# A nanobody against a cyanobacterial NfeD family protein

The target was an NfeD family protein from Cyanobacteriota, possibly a single domain of it: MSQFFDGMATVSKTIRPPFAGRVHFRGTWWNAVCQSSTTLNPGDLVRVVDREGITLIVELVSRISTIESPETIVHLESDEVRES

The starting binder was a nanobody (VHH): QVQLQESGGGLVQAGGSLRLSCAASGTDERFDVMGWYRQAPGKERELVAGIIGYRLTVYADSVKSRFTISRDNAKNTVYLQMNSLKPEDTAVYYCAAQNLLNIDTGYWGQGTQVTVSS

The site combined a target loop, R16 to A20, with neighbouring strands carrying K13, N31, V33, D50, E52, T55 and I57, and a second loop from C34 to S37. The nanobody began with CDR1, CDR3 and framework residues around the first loop, while CDR2 lay toward target V33, I57 and the second loop. Numbering here is sequential along each chain and follows no antibody scheme.

All structures and binding effects were predicted by a model, and none was measured. At each step a script applied several mutations to the parent, the best design so far. Mutations always refer to the binder.

## Around the P18–F19 loop and N31

The first step was F31M+V33I+N102D. Binder V33 rested against target P18 and F19, while the other two positions had no lasting contact. Predicted affinity was essentially unchanged, and the parent stayed. Isoleucine kept the same partners, and the other new residues remained off the target.

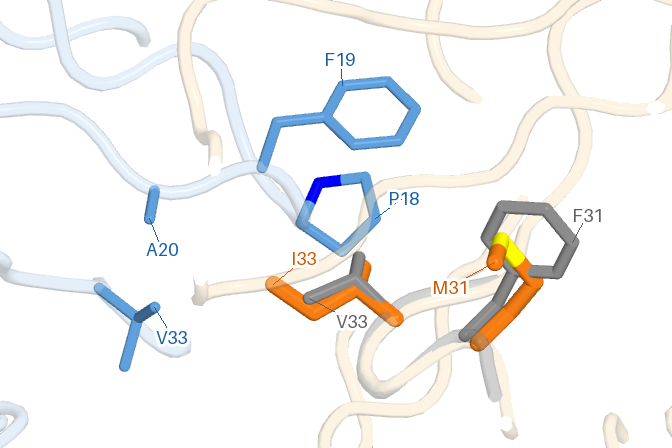
V33I and F31M near target P18, F19, A20 and V33, with the old binder overlaid on the new pose (old side chains gray, new ones orange, target residues blue). Throughout, dashed lines are the polar contacts of just the one model drawn; the text counts only contacts that most of the models share.

In R55A+Y59F+L100P, the arginine had grazed target E52, the tyrosine had grazed target S37, and the leucine's backbone had hydrogen-bonded to target N31. The variant ranked lower. Proline kept that bond and only the faint E52 contact vanished, so the contacts offered little explanation.

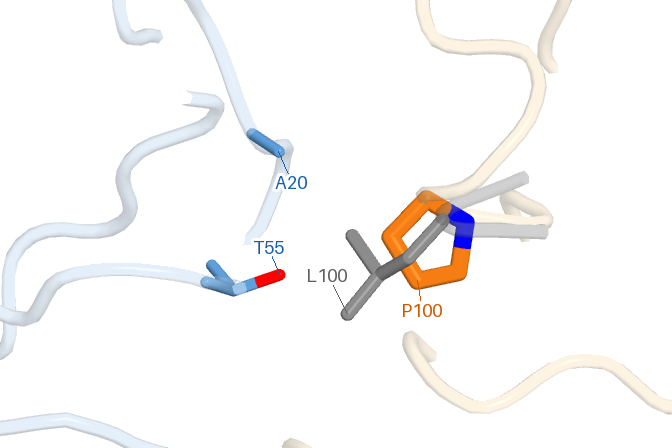
L100P beside target A20 and T55.

R30I+G53N+N102D changed three residues with no stable hold on the target. It ranked about level with the parent and was not kept. The new asparagine brushed target E52, binder R55 formed a salt bridge to that glutamate, and binder V58 reached target P17, all without a net predicted gain.

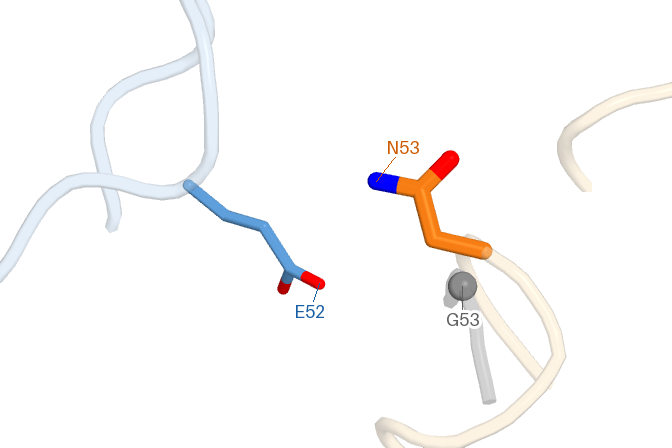
G53N beside target E52.

Y59V+L100I+D104S revisited the residues near target S37 and N31, and replaced an aspartate paired with target K13. Predicted affinity decreased. Isoleucine kept the backbone bond and met target A20 and T55, but binder I103 left A20, and positions 59 and 104 lost contact. The missing salt bridge was a plausible cost, though it was not tested alone.

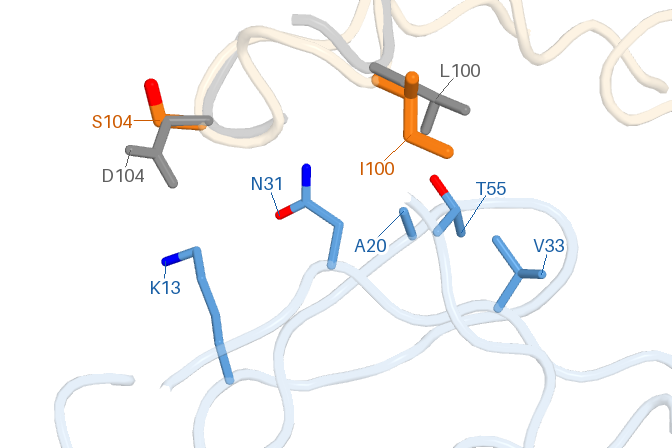
L100I and D104S with target K13, A20, N31, V33 and T55.

Y59T+A97H+L100Y altered two residues lightly touching target S37 and F19, plus the leucine bonded to target N31. It was predicted to weaken binding greatly. Those contacts all survived, and the new tyrosine added one with target T55. Bulkier side chains may have strained CDR3, but the contacts did not account for the drop.

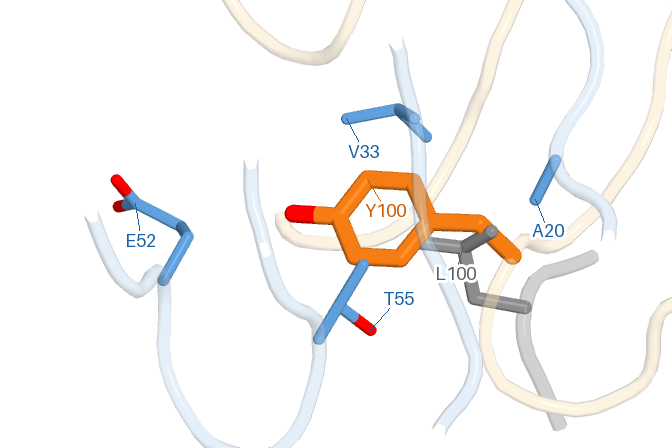
L100Y with target A20, V33, E52 and T55.

Next came V33I+N102D+G106V, where only the original valine had touched the target, at P18 and F19. This combination was predicted to improve binding and became the parent. Binder I33 held the same partners and V106 now lay against target F19, although binder I103 slipped off target A20. A valine can cover an aromatic ring as glycine cannot. Since the other two mutations had made no difference alongside F31M, G106V was the likeliest contributor, alone or in concert with them.

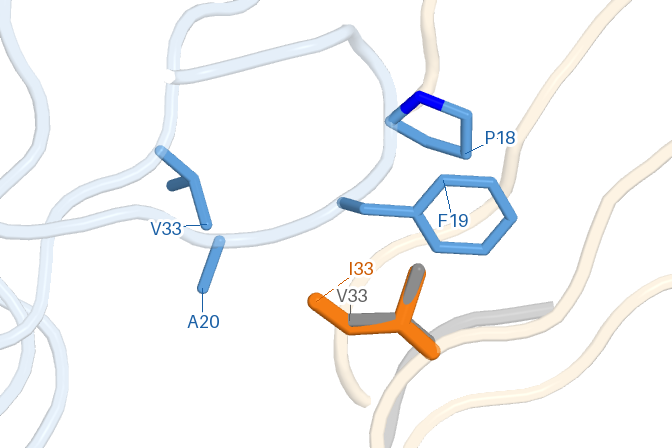
V33I with target P18, F19, A20 and V33.

## The F19 pocket and its flanks

L56A+A96S+I103Y touched three regions: the leucine lay on target I57, the alanine on target F19, and the isoleucine across target K13, G21, R22 and N31. Predicted affinity fell sharply. Binder A56 lost I57 and merely skimmed target Q35 and E52, while Y103 kept only target K13 and R22. The serine still met F19, but binder Y37 no longer leaned on target R16. Thinner packing on both flanks, or a hydroxyl beside the ring, could have been responsible.

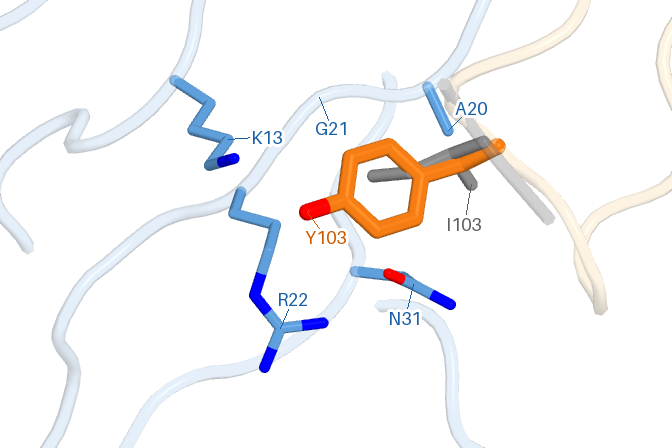
I103Y with target K13, A20, G21, R22 and N31.

V58E+Q98W+D104W replaced a valine nestled among target P18, Q35 and S36, a glutamine that touched target F19 and hydrogen-bonded to the A20 backbone, and the partner of target K13. The variant ranked far lower. The model could not place it reliably, so no new contacts could be read. A charge in a packed spot and two large rings in place of polar partners probably asked too much of the interface.

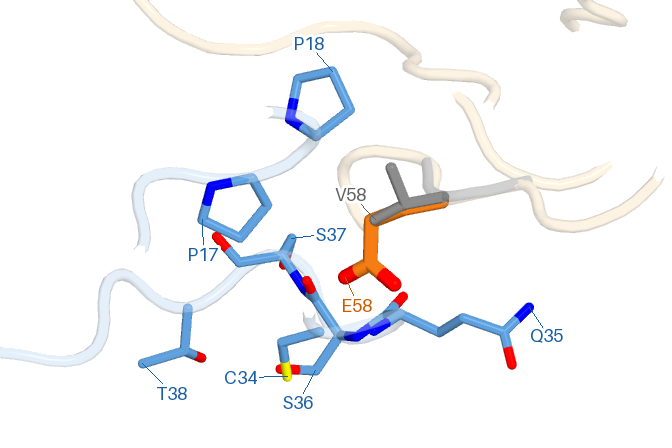
V58E, overlaid on the parent's pose, near target P17, P18 and C34 to T38.

Before G50S+I52L+L100V, the glycine just reached target P18, the isoleucine spanned target P18 and V33, and the leucine bonded to target N31. The step was predicted to impair binding severely. Serine pressed against P18, as did binder Y37 and L47, while L52 turned to target E52 and T55. The valine kept its backbone bond and reached target I54, but packing was lost elsewhere at target R16, S37 and N31. Filling the space beside P18 may have unsettled the fit.

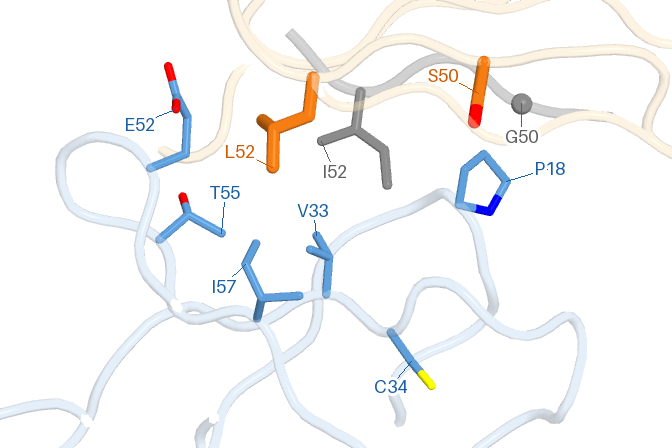
I52L and G50S with target P18, V33, C34, E52, T55 and I57.

G35S+A96R+D104T changed a glycine at the edge of target P18, the alanine against target F19, and the aspartate paired with target K13. It ranked far below the parent, and no dependable binding orientation emerged. Arginine was probably too long and too charged for the pocket around F19, and threonine could not supply the negative charge for K13.

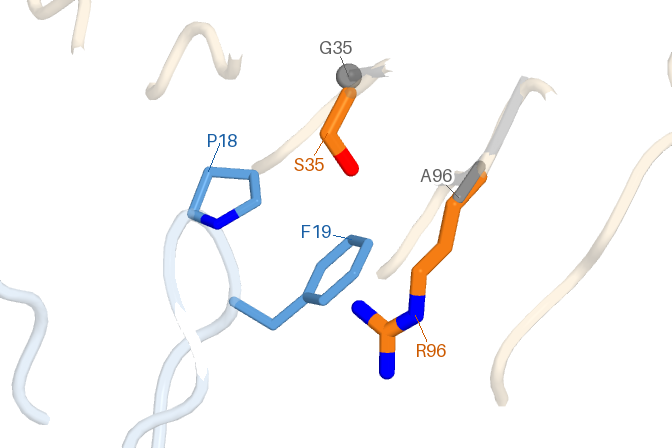
A96R and G35S, overlaid on the parent's pose, beside target P18 and F19.

## CDR2 and the D50–I57 surface, with neighbouring loops

In I52L+L56I+L101S, the outgoing residues had contacted target P18 and V33 (position 52), target I57 (position 56), and nothing consistently (position 101). Predicted affinity increased, and this design became the parent. Binder L52 now covered target V33, E52 and T55, while I56 reached target Q35 and E52 as well as I57. Between them, the unchanged binder R55 formed salt bridges with target D50 and E52 and a hydrogen bond to the target R51 backbone. Binder Y37 and L47 closed onto target P18, though some packing at target R16 and N31 was lost.

Leucine and isoleucine differ only in branching, so the likely gain was a better fit that also seated the arginine against the acidic pair. I52L had also appeared in the much poorer variant with G50S+L100V, so its company evidently mattered, and no single mutation could take the credit.

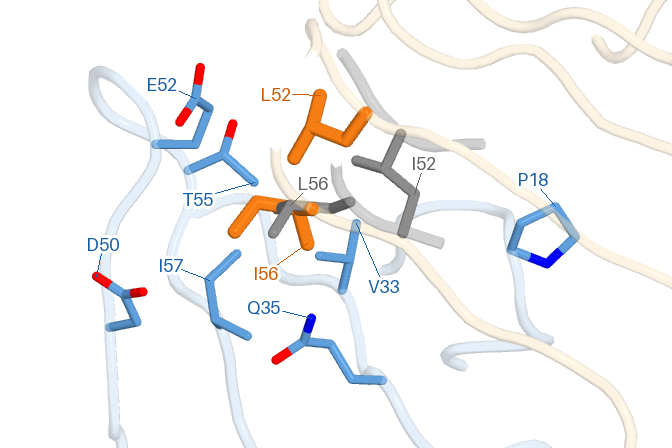
L56I and I52L with target P18, V33, Q35, D50, E52, T55 and I57.

L52F+R55P+I103Y replaced that leucine and arginine, along with the isoleucine lying over target K13, A20, G21 and R22. Binding was predicted to be much weaker. Phenylalanine retained the leucine's partners, but proline made no lasting contact, and tyrosine again reached only K13 and R22. The lost salt bridges and a ring ill suited to the surface at target A20 and G21 were both likely costs.

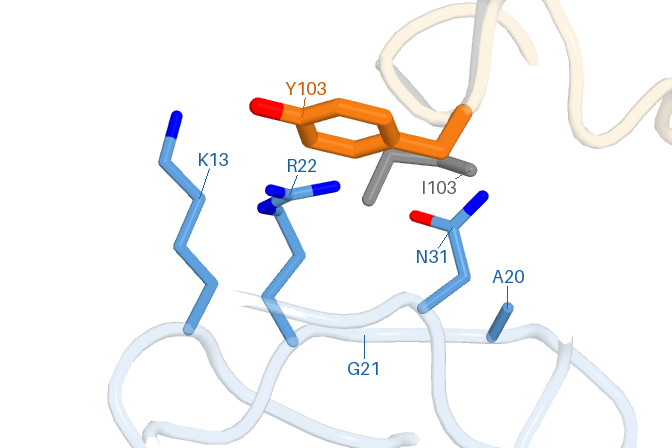
I103Y near target K13, A20, G21, R22 and N31.

G53Y+R55H+L100M changed a glycine free of the target, the arginine bridging target D50 and E52, and the leucine bonded to target N31. The design ranked lower. Tyrosine lay against E52 and hydrogen-bonded to target T55, and methionine kept the backbone bond while adding target A20. Histidine, however, only grazed E52, and binder L52 lost target E52 and T55. The additions apparently did not make up for a shorter, largely uncharged residue at position 55.

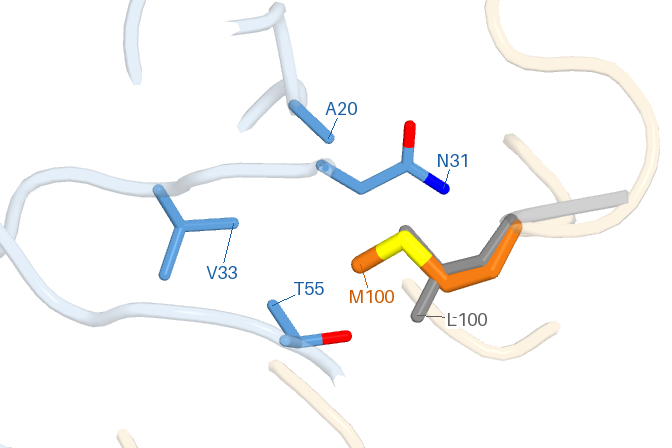
L100M with target A20, N31, V33 and T55.

R55N+I56L+T57L altered three consecutive residues: the salt-bridging arginine, the isoleucine on target Q35, E52 and I57, and a threonine whose backbone bonded to Q35. It was predicted to weaken binding. Asparagine found no stable partner, binder L56 kept Q35 and I57 but lost E52, and the backbone bond disappeared. Binder I33, L47 and L52 also shed contacts, suggesting a loosening that spread beyond CDR2.

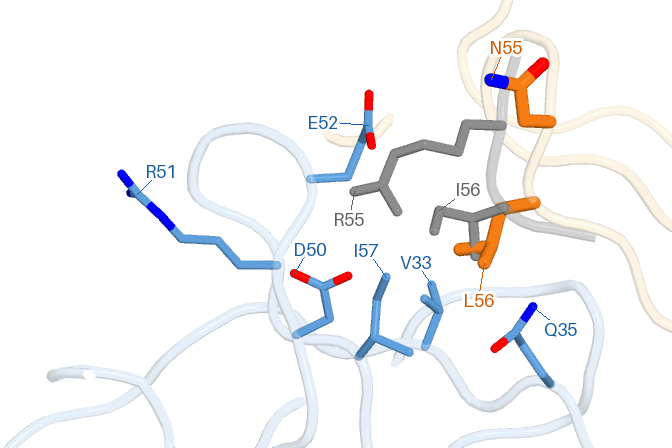
I56L and R55N with target V33, Q35, D50, R51, E52 and I57.

## Across the interface, from K13 to the acidic patch

I33L+Y59L+I103G replaced the isoleucine on target P18, F19 and A20, the tyrosine skimming target S37, and the isoleucine spanning target K13 and A20 to R22. Predicted affinity decreased steeply. Binder L33 kept F19 but traded P18 and A20 for target V33, and neither of the other new residues held the target. Binder L100 picked up A20, yet removing the side chain at 103 probably left much of that surface uncovered.

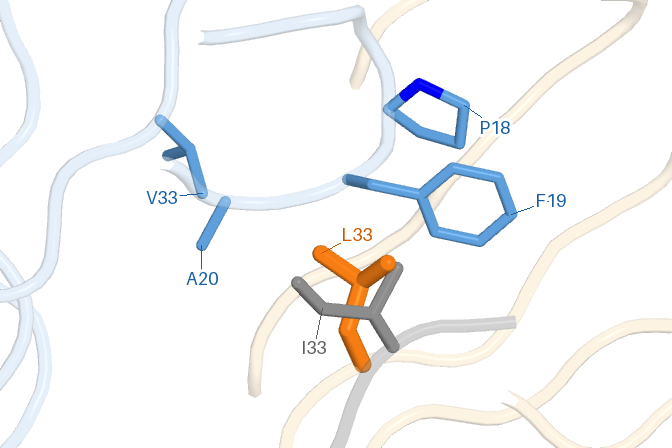
I33L with target P18, F19, A20 and V33.

R55T+I56N+A96M changed the arginine at target D50 and E52, its neighbour on target Q35, E52 and I57, and the alanine at target F19. The variant ranked far lower. Threonine lost the salt bridges, asparagine made only glancing contacts, and binder T57 lost its bond to Q35. Methionine touched target P18 and F19, but binder Y37 came away from the ring. Crowding there may have compounded the weaker hold of CDR2.

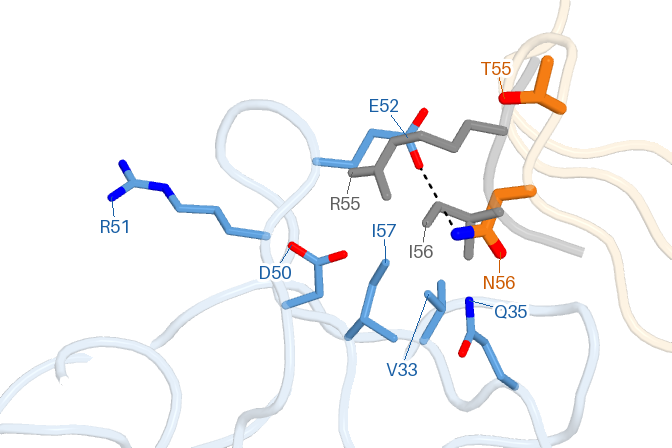
I56N and R55T with target V33, Q35, D50, R51, E52 and I57.

R55T+T57W+V58I replaced the same arginine, the threonine bonded to target Q35, and the valine against target P18, Q35 and S36. It was predicted to impair binding. The nanobody shifted on the target, leaving the new threonine in faint contact with target E52 and the tryptophan with Q35, while the isoleucine lost S36. Every replacement of binder R55 had accompanied a drop, which suggested that it mattered, although it was never changed alone.

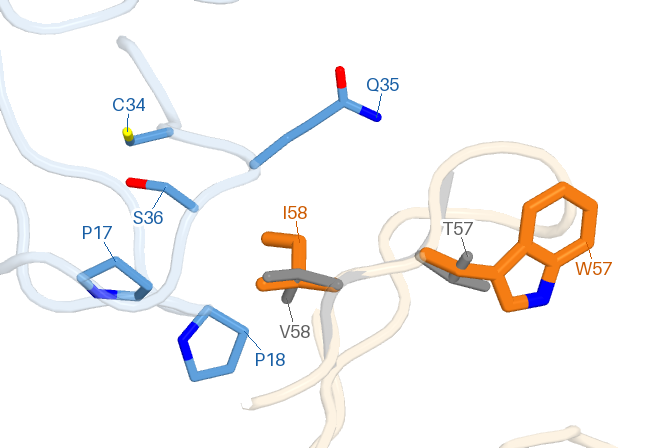
V58I and T57W near target P17, P18, C34, Q35 and S36, with the old binder overlaid on the new pose.

## The whole interface

The best design carried V33I+I52L+L56I+L101S+N102D+G106V. It ranked far higher than the start, and its interface was predicted with confidence.

Its sequence was: QVQLQESGGGLVQAGGSLRLSCAASGTDERFDIMGWYRQAPGKERELVAGILGYRITVYADSVKSRFTISRDNAKNTVYLQMNSLKPEDTAVYYCAAQNLSDIDTVYWGQGTQVTVSS

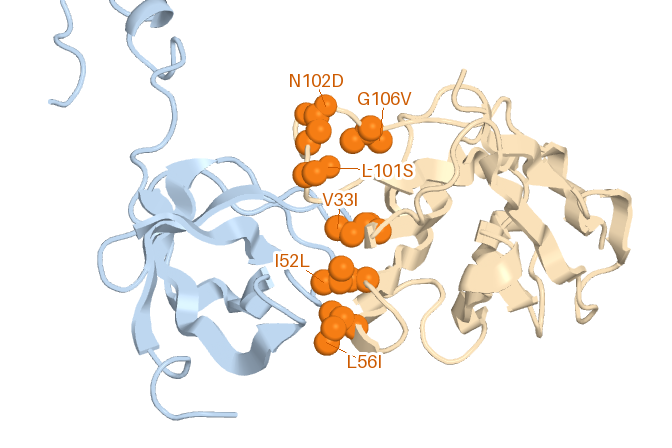
The final complex, with the target pale blue, the binder pale orange and the side chains that differ from the start as orange spheres.

The predictions favored a snug, largely nonpolar enclosure for target P18 and F19, built from binder I33, Y37, L47, V58, A96, Q98, V106 and W108. Hydrogen bonds from Y37 and Q98 to the target backbone secured the same loop. On one flank, they favored a branched aliphatic residue at binder position 103 and an aspartate at 104 facing target K13, with the backbone of binder L100 bonded to target N31. On the other, they favored binder L52 and I56 against the strands, the T57 backbone bonded to target Q35, and a long, positive R55 reaching target D50 and E52. Binder S101 and D102 were carried along without steady contacts.

Because mutations came in groups, the things to avoid were inferences as well. Designs ranked lower when they gave up the charge at binder position 55 or 104, put a larger or polar residue at 96, made 56 small or polar, placed tyrosine or glycine at 103, or replaced L100. Overall, the predictions favored modest changes in aliphatic shape that left the charge pairs on both flanks intact.